Student: A phenylalanine on a target loop sits among several binder side chains, including some from the framework. What are we looking at?

The target is a lipocalin/cytosolic fatty-acid binding domain-containing protein from Photinus pyralis: MVQITGKYKLQKCENASEFTNAIGVPAHADKLSDPGLEVNVTLDGKVYTFDYGFTRFRVMLDQEWIEPLIACPVKLKNTAKLDGNTLTVSTTADDGRYGTRVYDFTQKGFVQTLTVMNVTAKRHFARVN

The starting binder is a nanobody: QVQLQESGGGLVQAGGSLRLSCAASGYTFGIESRGWYRQAPGKEREFVAAIRWDGSTEYADSVKGRFTISRDNAKNTVYLQMNSLKPEDTAVYYCAATAFRGLGLNYWGQGTQVTVSS

Here is the predicted structure of the unmutated complex.
């Protein structure tokens, strides 16, 4: 069993431009791939918190939660499951789009696979401790 | 691209006040929240205050009751009113903005020095 909690740093991103186009924030492609991005992952009960410094993203196992988007009046309905070392956030948007955020953890880091409809990006994070 | 520019830092006596400003320019569509972090010499950068798109605010426990974050949407500017300043508030204050919190898409300013003398 891999320890999921800890600090990670973004190493590379694949397909950032197409993915940010698909989610409506094309001007932010460089930030999606920013190698300076760090995240501290913590666990409290069934809630994983991805702490990016200024903002935090909470992933709630076995329950549904709403994630509002600021750029448009679209709300994301999320569920999450952990299967072994793979954390999957499944998302449906109230505009009909669907997607996933899949985190495949290893002892050295994780690969985040981001999918909306038929568009996929990957972010590769290395464990920093 | 979003650019953030801080201003209003300086030297102030303990018990005094300062008001920091952060003007945003460039592509600002989709910014979910804006706020302030600070970093004292030899310490990690720490959260100070944030204001979300809906006007809700959040403060670090160390500044509650003394600092107030506000915004002027017409000027694309966020303010930090800092009252009852203490020497431990001495730090470089960084303006920050997030475009998509679920993915950690954050922008940072260059920082402005605040020095509180006893």
């Amino acid at each position: 069993m891999v320890q999921i909690t800890g600090k990670y740093k973004l190493q590379k991103c694949e397909n950032a431009s197409e993915f940010t186009n698909a989610i409506g924030v094309p001007a932010h492609a460089d930030k999606l791939s920013d190698p300076g991005l760090e995240v501290n992952v913590t666990l409290d009960g069934k809630v994983y918190t991805f702490d990016y410094g200024f903002t935090r993203f909470r992933v709630m196992l076995d329950q549904e939660w709403i994630e509002p988007l600021i750029a448009c009046p679209v709300k994301l309905k999320n569920t999450a499951k952990l299967d072994g070392n793979t954390l999957t956030v499944s998302t449906t948007a109230d505009d009909g789009r669907y997607g996933t955020r899949v985190y495949d953890f290893t002892q050295k880091g994780f690969v985040q696979t981001l999918t909306v409809m038929n568009v996929t990006a990957k972010r590769h994070f290395a464990r920093v401790n | 691209q979003v650019q953030l520019q801080e201003s209003g830092g300086g030297l102030v006596q303990a018990g005094g006040s300062l008001r920091l400003s952060c003007a945003a320019s460039g592509y600002t569509f989709g910014i979910e929240s804006r706020g302030w972090y600070r970093q004292a010499p030899g310490k990690e950068r720490e959260f100070v205050a944030a204001i979300r798109w809906d006007g809700s605010t959040e403060y670090a426990d160390s500044v509650k009751g003394r600092f107030t974050i506000s915004r002027d949407n017409a000027k694309n500017t966020v303010y930090l009113q800092m009252n009852s300043l203490k020497p431990e508030d001495t730090a470089v204050y960084y303006c920050a903005a997030t475009a998509f919190r679920g993915l950690g898409l954050n922008y940072w300013g260059q920082g402005t020095q605040v020095t509180v003398s006893s």

Tutor: That is the target's Phe54, numbering sequentially along each chain. The binder's Ser33, Tyr37, Ala50, Ala96, Thr98 and Trp108 gather around it, while CDR3 reaches toward the target's His28, Leu32 and Leu69. Every structure and effect on binding here comes from computation, with no experiment behind it. Each trial alters the binder and is compared with the incumbent, the best design so far.

Student: What does Tyr27Leu + Gly104His + Tyr107Ile do?

Tutor: It is expected to hurt. Originally, Tyr27 in CDR1 rests on target Ala27; in CDR3, Gly104 grazes target Leu37 and Tyr52, and Tyr107 hydrogen-bonds to target His28. The variant has no reliable pose, so its contacts are unknown and blame cannot be divided.

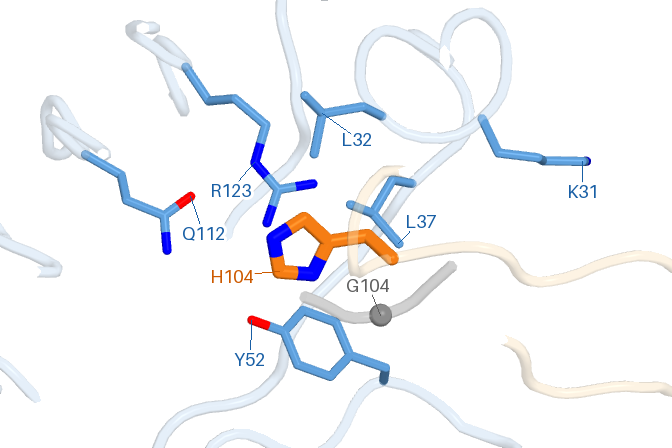
Gly104His laid onto the earlier pose near target Leu37 and Tyr52, with the old side chain gray, the new one orange and target residues blue. These views use one predicted model apiece and draw its polar contacts as dashes; some don't hold up in repeat predictions, and the text doesn't count them.

Student: And Leu105Tyr alone?

Tutor: That variant is predicted to bind more weakly. Leu105 in CDR3 lies against target Lys31 and Leu32, and with tyrosine the placement becomes uncertain. A long aromatic side chain may be too bulky beside this helix.

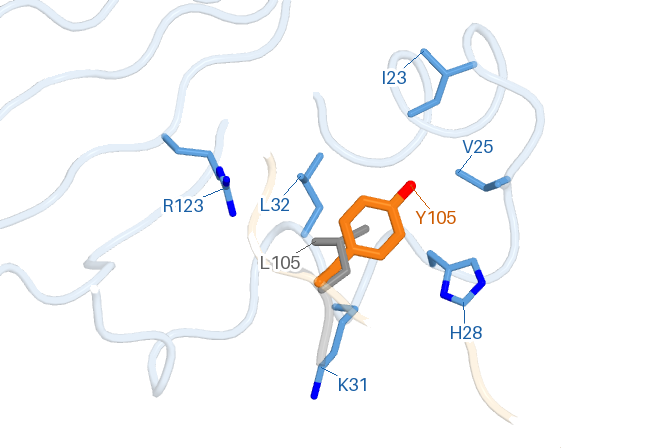
Leu105Tyr with target His28, Lys31 and Leu32.

Student: What about Ala96Met + Gly104Tyr + Tyr107Trp?

Tutor: The combination is expected to hurt. All three CDR3 side chains grow, including Ala96 against target Phe54, and Tyr107 gives up the hydroxyl suited to bonding with target His28. Crowding is plausible, but there is no dependable model to check.

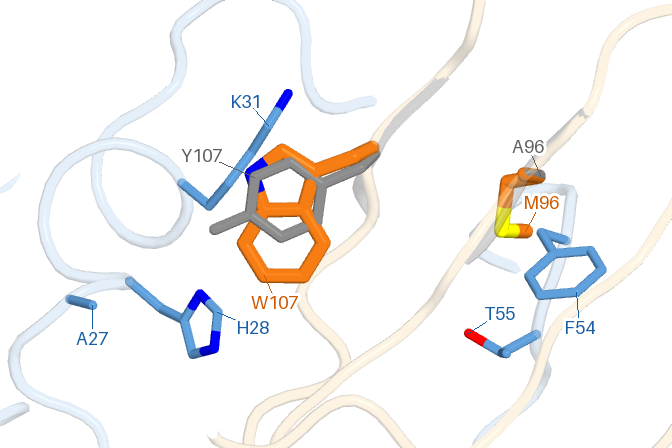
Tyr107Trp and Ala96Met laid onto the earlier pose near target His28, Lys31 and Phe54.

Student: How does Arg34Ile fare?

Tutor: Predicted binding is essentially unchanged. Arginine and isoleucine at this CDR1 position both only brush target Phe54, so swapping charge for a hydrophobic group seems to matter little. The starting design remains the incumbent.

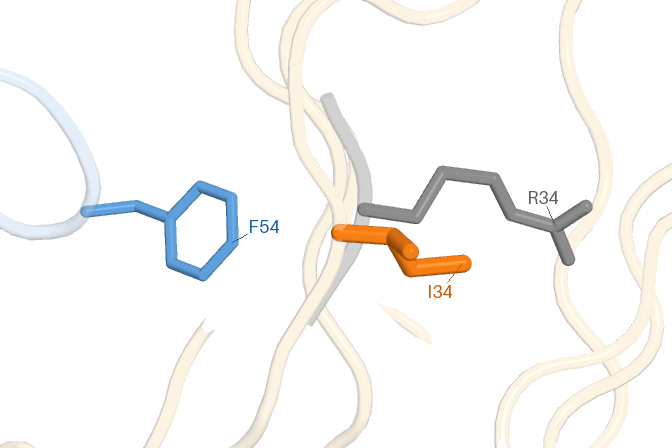
Arg34Ile beside target Phe54.

Student: What comes of Ile31Val + Glu32Phe + Asn106Met?

Tutor: Weaker binding is predicted, without a trustworthy pose. In the incumbent's CDR1, Ile31 skims target Ile70 and Glu32 leans on it. Asn106 in CDR3 hydrogen-bonds through its side chain to the backbone of target Tyr52. Methionine is poorly suited to that role, though any of the substitutions could be responsible.

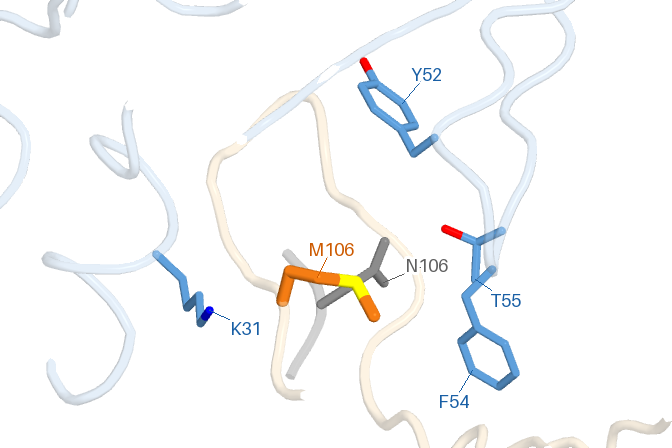
Asn106Met laid onto the earlier pose near target Lys31, Tyr52 and Thr55.

Student: And Gly30Ser + Ala99Val + Leu105Ile?

Tutor: This design is predicted to bind more tightly and becomes the incumbent. In CDR3, Val99 keeps alanine's contact with target His28 and reaches Val25, while Ile105 keeps target Lys31 and Leu32 and adds His28. Ser30 in CDR1, like the glycine before it, hardly meets the target. Compact branched side chains may fill the space around His28 better, but no substitution is isolated, and framework contacts around target Phe54 also rearrange.

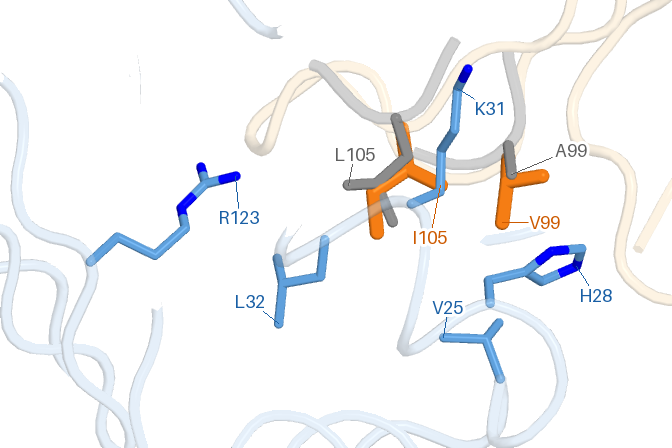
Leu105Ile and Ala99Val with target Val25, His28, Lys31 and Leu32.

Student: What does Gly102Ser do to that design?

Tutor: It is expected to hurt. Glycine at this CDR3 position makes only glancing contacts, whereas serine presses on target Phe57 and hydrogen-bonds to target Glu67 and Arg101. Those gains do not explain the result. Perhaps the loop needs glycine's backbone freedom, or burying these polar groups costs more than the bonds return.

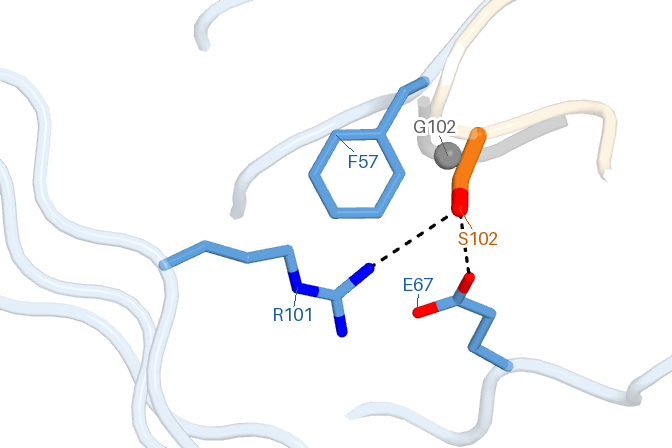
Gly102Ser with target Phe57, Glu67 and Arg101.

Student: How about Arg34Met + Gly102Ser + Asn106Leu?

Tutor: This too is predicted to bind more weakly, in a shifted pose. Ser102 makes the same contacts as before, and Met34 just reaches target Phe54. Asn106, hydrogen-bonded to target Thr55 in the incumbent, gives way to a leucine against target Leu37 and Phe54. Since Ser102 is unfavorable alone, the cost of that exchange is unclear.

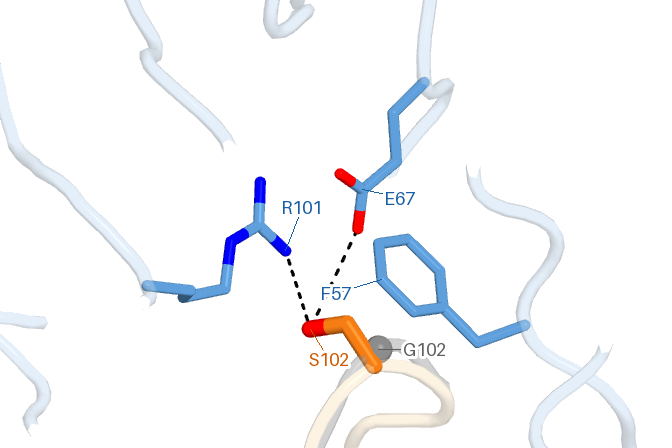
Gly102Ser in the combined variant, with target Phe57, Glu67 and Arg101.

Student: What happens with Gly102Pro + Leu103Ile + Tyr107Leu?

Tutor: It is expected to hurt badly, and no convincing pose emerges. The incumbent's Leu103 nestles against target Leu32 and Leu114, with its backbone bonded to target Arg123. Proline followed by a beta-branched residue could distort that stretch, while leucine at 107 cannot reproduce tyrosine's bond to target His28.

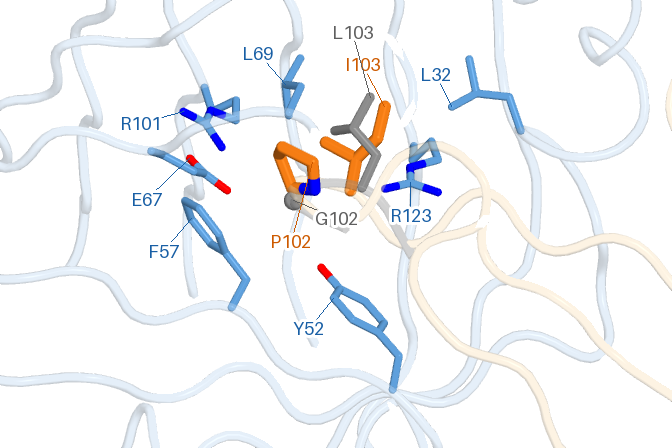
Leu103Ile and Gly102Pro with target Leu32, Phe57, Glu67 and Arg123.

Student: And Tyr27Gly + Ile31Leu + Tyr107Phe?

Tutor: The prediction is weaker binding, with the pose unresolved. Tyr27 loses a ring that covers target Ala27 and His28, and Tyr107 loses its hydroxyl. Ile31 has only a faint contact with target Ala71. Disturbing both neighbors of His28 may be the trouble.

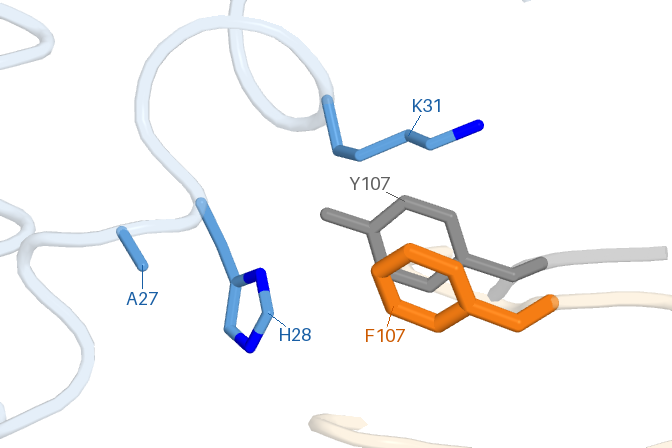
Tyr107Phe with target Ala27, His28 and Lys31.

Student: What of Ser30Ile + Asn106Asp + Tyr107Trp?

Tutor: That variant is predicted to bind far more weakly. It adds bulk near target Ala71, puts a charge where Asn106 bonds to target Thr55, and enlarges the ring against target His28 and Lys31. The modelled complex is too uncertain to tell which matters.

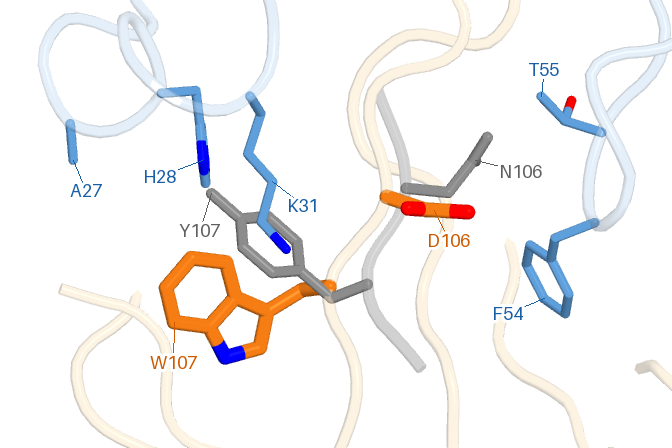
Tyr107Trp and Asn106Asp with target His28, Lys31 and Thr55.

Student: What does Phe100Leu do by itself?

Tutor: It is expected to hurt. Phe100 in CDR3 sits against target Ile23, Leu69 and Ile70, whereas leucine only grazes Ile23, Val25 and Leu69. Both are hydrophobic, but this patch apparently needs the ring's reach and breadth.

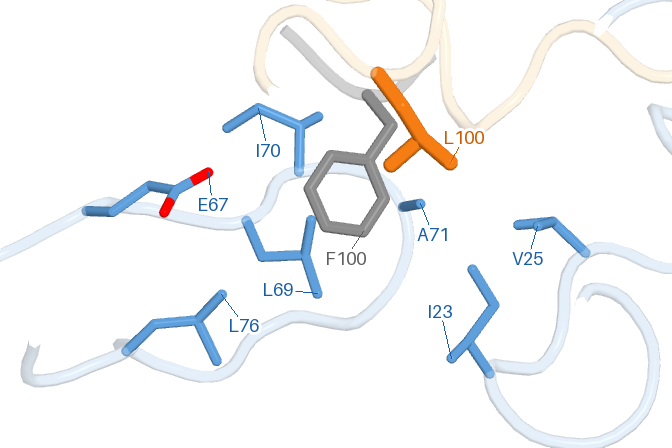
Phe100Leu with target Ile23, Val25, Leu69 and Ile70.

Student: How does Tyr27Val + Trp53Phe + Val99Leu compare?

Tutor: It is predicted to bind more weakly. Tyr27 and Val99 both touch target His28 in the incumbent, and Trp53 in CDR2 spreads over target Ala71, Cys72 and Pro73. Shrinking the aromatics could sacrifice coverage, but with no credible pose that remains a guess.

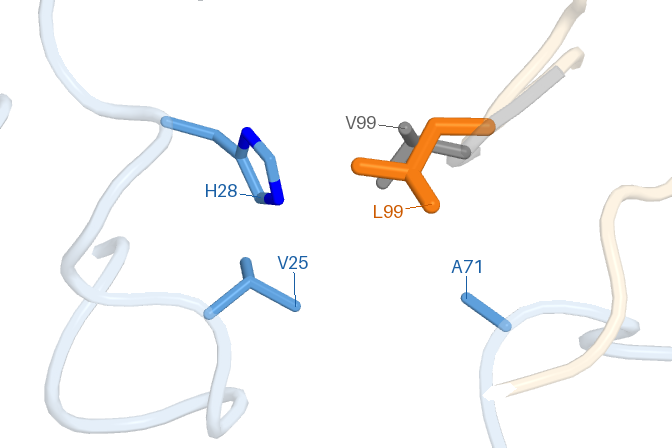
Val99Leu with target Val25, His28 and Ala71.

Student: And Ile31Met + Ile105Phe + Tyr107Arg?

Tutor: A large loss of binding is predicted, and the nanobody cannot be placed reliably. Ile31 is peripheral, but Ile105 and Tyr107 both contact target His28 and Lys31. Phenylalanine may crowd that surface, as suspected for tyrosine at 105, and arginine could be repelled by the lysine.

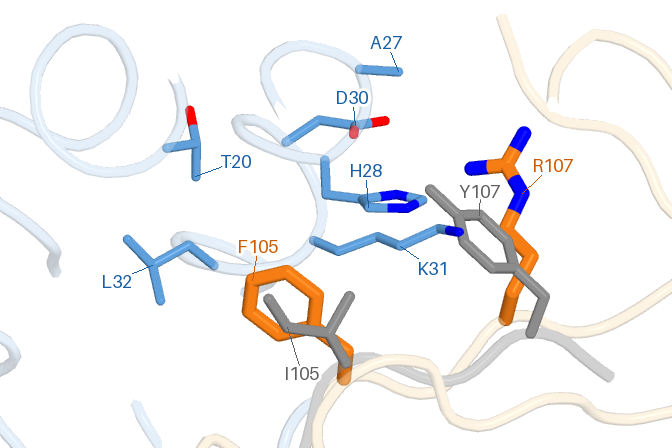
Ile105Phe and Tyr107Arg with target His28, Lys31 and Leu32.

Student: What does Phe29Ser do?

Tutor: It is expected to help greatly, and the variant becomes the incumbent. Phe29 in CDR1 was only brushing target His28, and serine only brushes target Ile70, so its own contacts explain little. The pose shifts, however. Binder Ser30 gains a hydrogen bond to His28, which Tyr27 leaves, and binder Phe47 and Ala50 replace Tyr37 and Arg45 against target Phe54. Removing an underused ring may let the nanobody settle better.

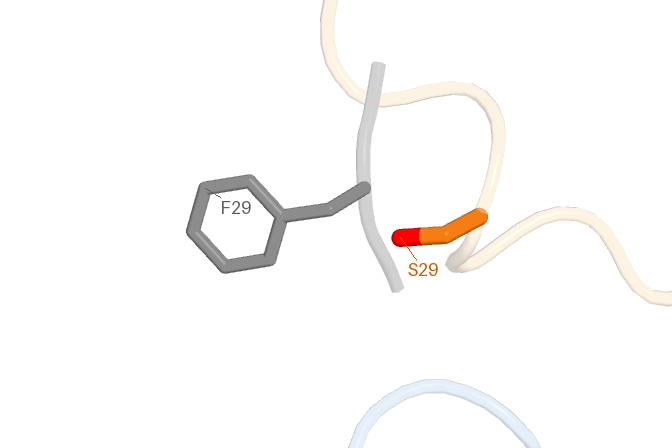
Phe29Ser, with no target residue close enough to be drawn.

Student: What about Ser30Tyr from there?

Tutor: That is expected to hurt. Tyrosine keeps serine's contact with target Ala71 but loses the hydrogen bond to target His28. Both carry a hydroxyl, but tyrosine presumably holds it too far from the backbone.

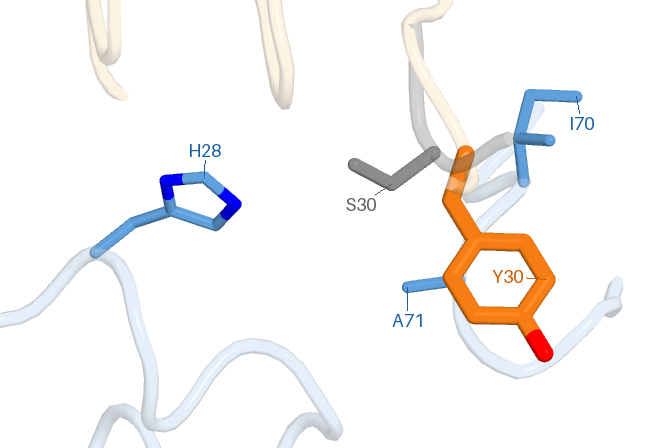
Ser30Tyr with target His28, Ile70 and Ala71.

Student: And Gly102Pro on its own?

Tutor: It is predicted to bind much more weakly. In this incumbent, the Gly102 backbone hydrogen-bonds to target Glu67. Proline has no amide hydrogen to donate, and that bond disappears, as does binder Glu58's salt bridge to target Arg56. Proline does contact target Phe57 and Glu67 and bonds through its backbone to Tyr52. As with serine, new contacts seem not to compensate for losing glycine.

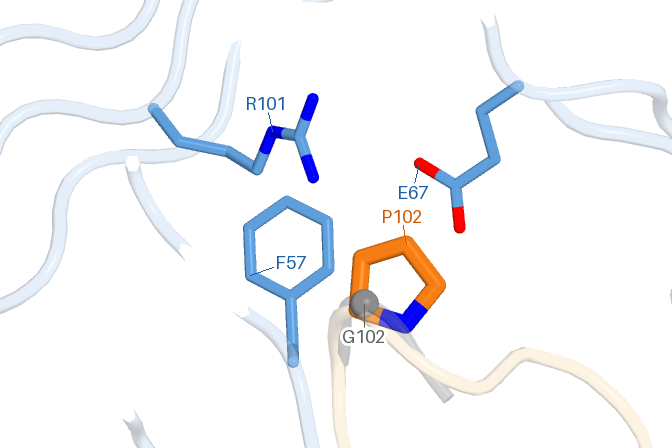
Gly102Pro with target Phe57, Glu67 and Arg101.

Student: What is the effect of Tyr107Phe alone?

Tutor: It is expected to hurt severely. The ring still lies against target His28 and Lys31, but its hydrogen bond to His28 is gone. Binder Ser30 also loses its bond to His28, and Phe100 draws away from target Glu67 and Leu76. With only a hydroxyl removed, this suggests that the group helps position the wider interface, and may partly explain the earlier combinations that replaced Tyr107.

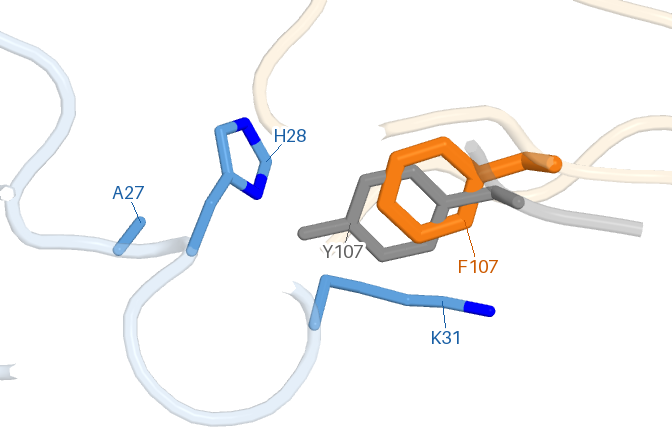
Tyr107Phe with target Ala27, His28 and Lys31.

Student: Which design comes out best overall?

Tutor: The one carrying Phe29Ser + Gly30Ser + Ala99Val + Leu105Ile. It is predicted to bind far more tightly than the start, with a confidently modelled interface.

Its sequence is: QVQLQESGGGLVQAGGSLRLSCAASGYTSSIESRGWYRQAPGKEREFVAAIRWDGSTEYADSVKGRFTISRDNAKNTVYLQMNSLKPEDTAVYYCAATVFRGLGINYWGQGTQVTVSS

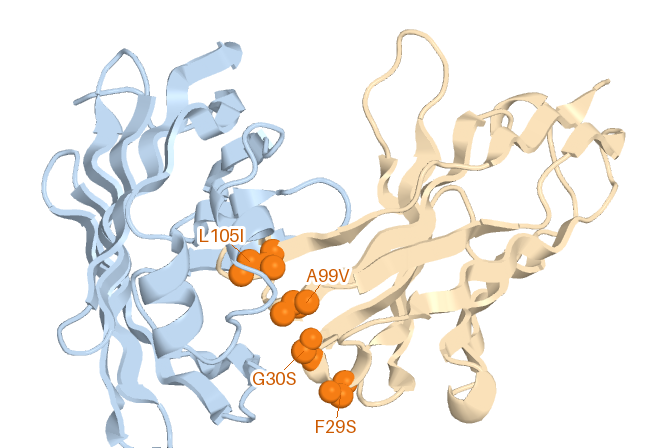
The whole final complex, with the target pale blue, the binder pale orange and side chains that differ from the start as orange spheres.

Student: So what does this target want from a binder?

Tutor: The predictions favor surrounding target His28 with well-placed hydroxyls, from binder Tyr107 and Ser30, and compact branched side chains, Val99 and Ile105, although that pair's benefit is seen only in combination. They also favor a small residue at binder position 29, glycine at 102, and phenylalanine at 100 to fill the hydrophobic patch around target Ile23 and Leu69.

Other contacts in the model are less directly tested. Binder Leu103 meets target Leu32 and Leu114, Trp53 covers target Pro68 and Ile70, Asn106 bonds to target Thr55, and Glu58 pairs with target Arg56. Binder Phe47, Ala50 and Ala96 surround target Phe54.

The predictions argue against bulky rings at binder positions 29, 30 and 105, trimming Phe100, removing the Tyr107 hydroxyl, and replacing Gly102, even when the replacement makes new contacts.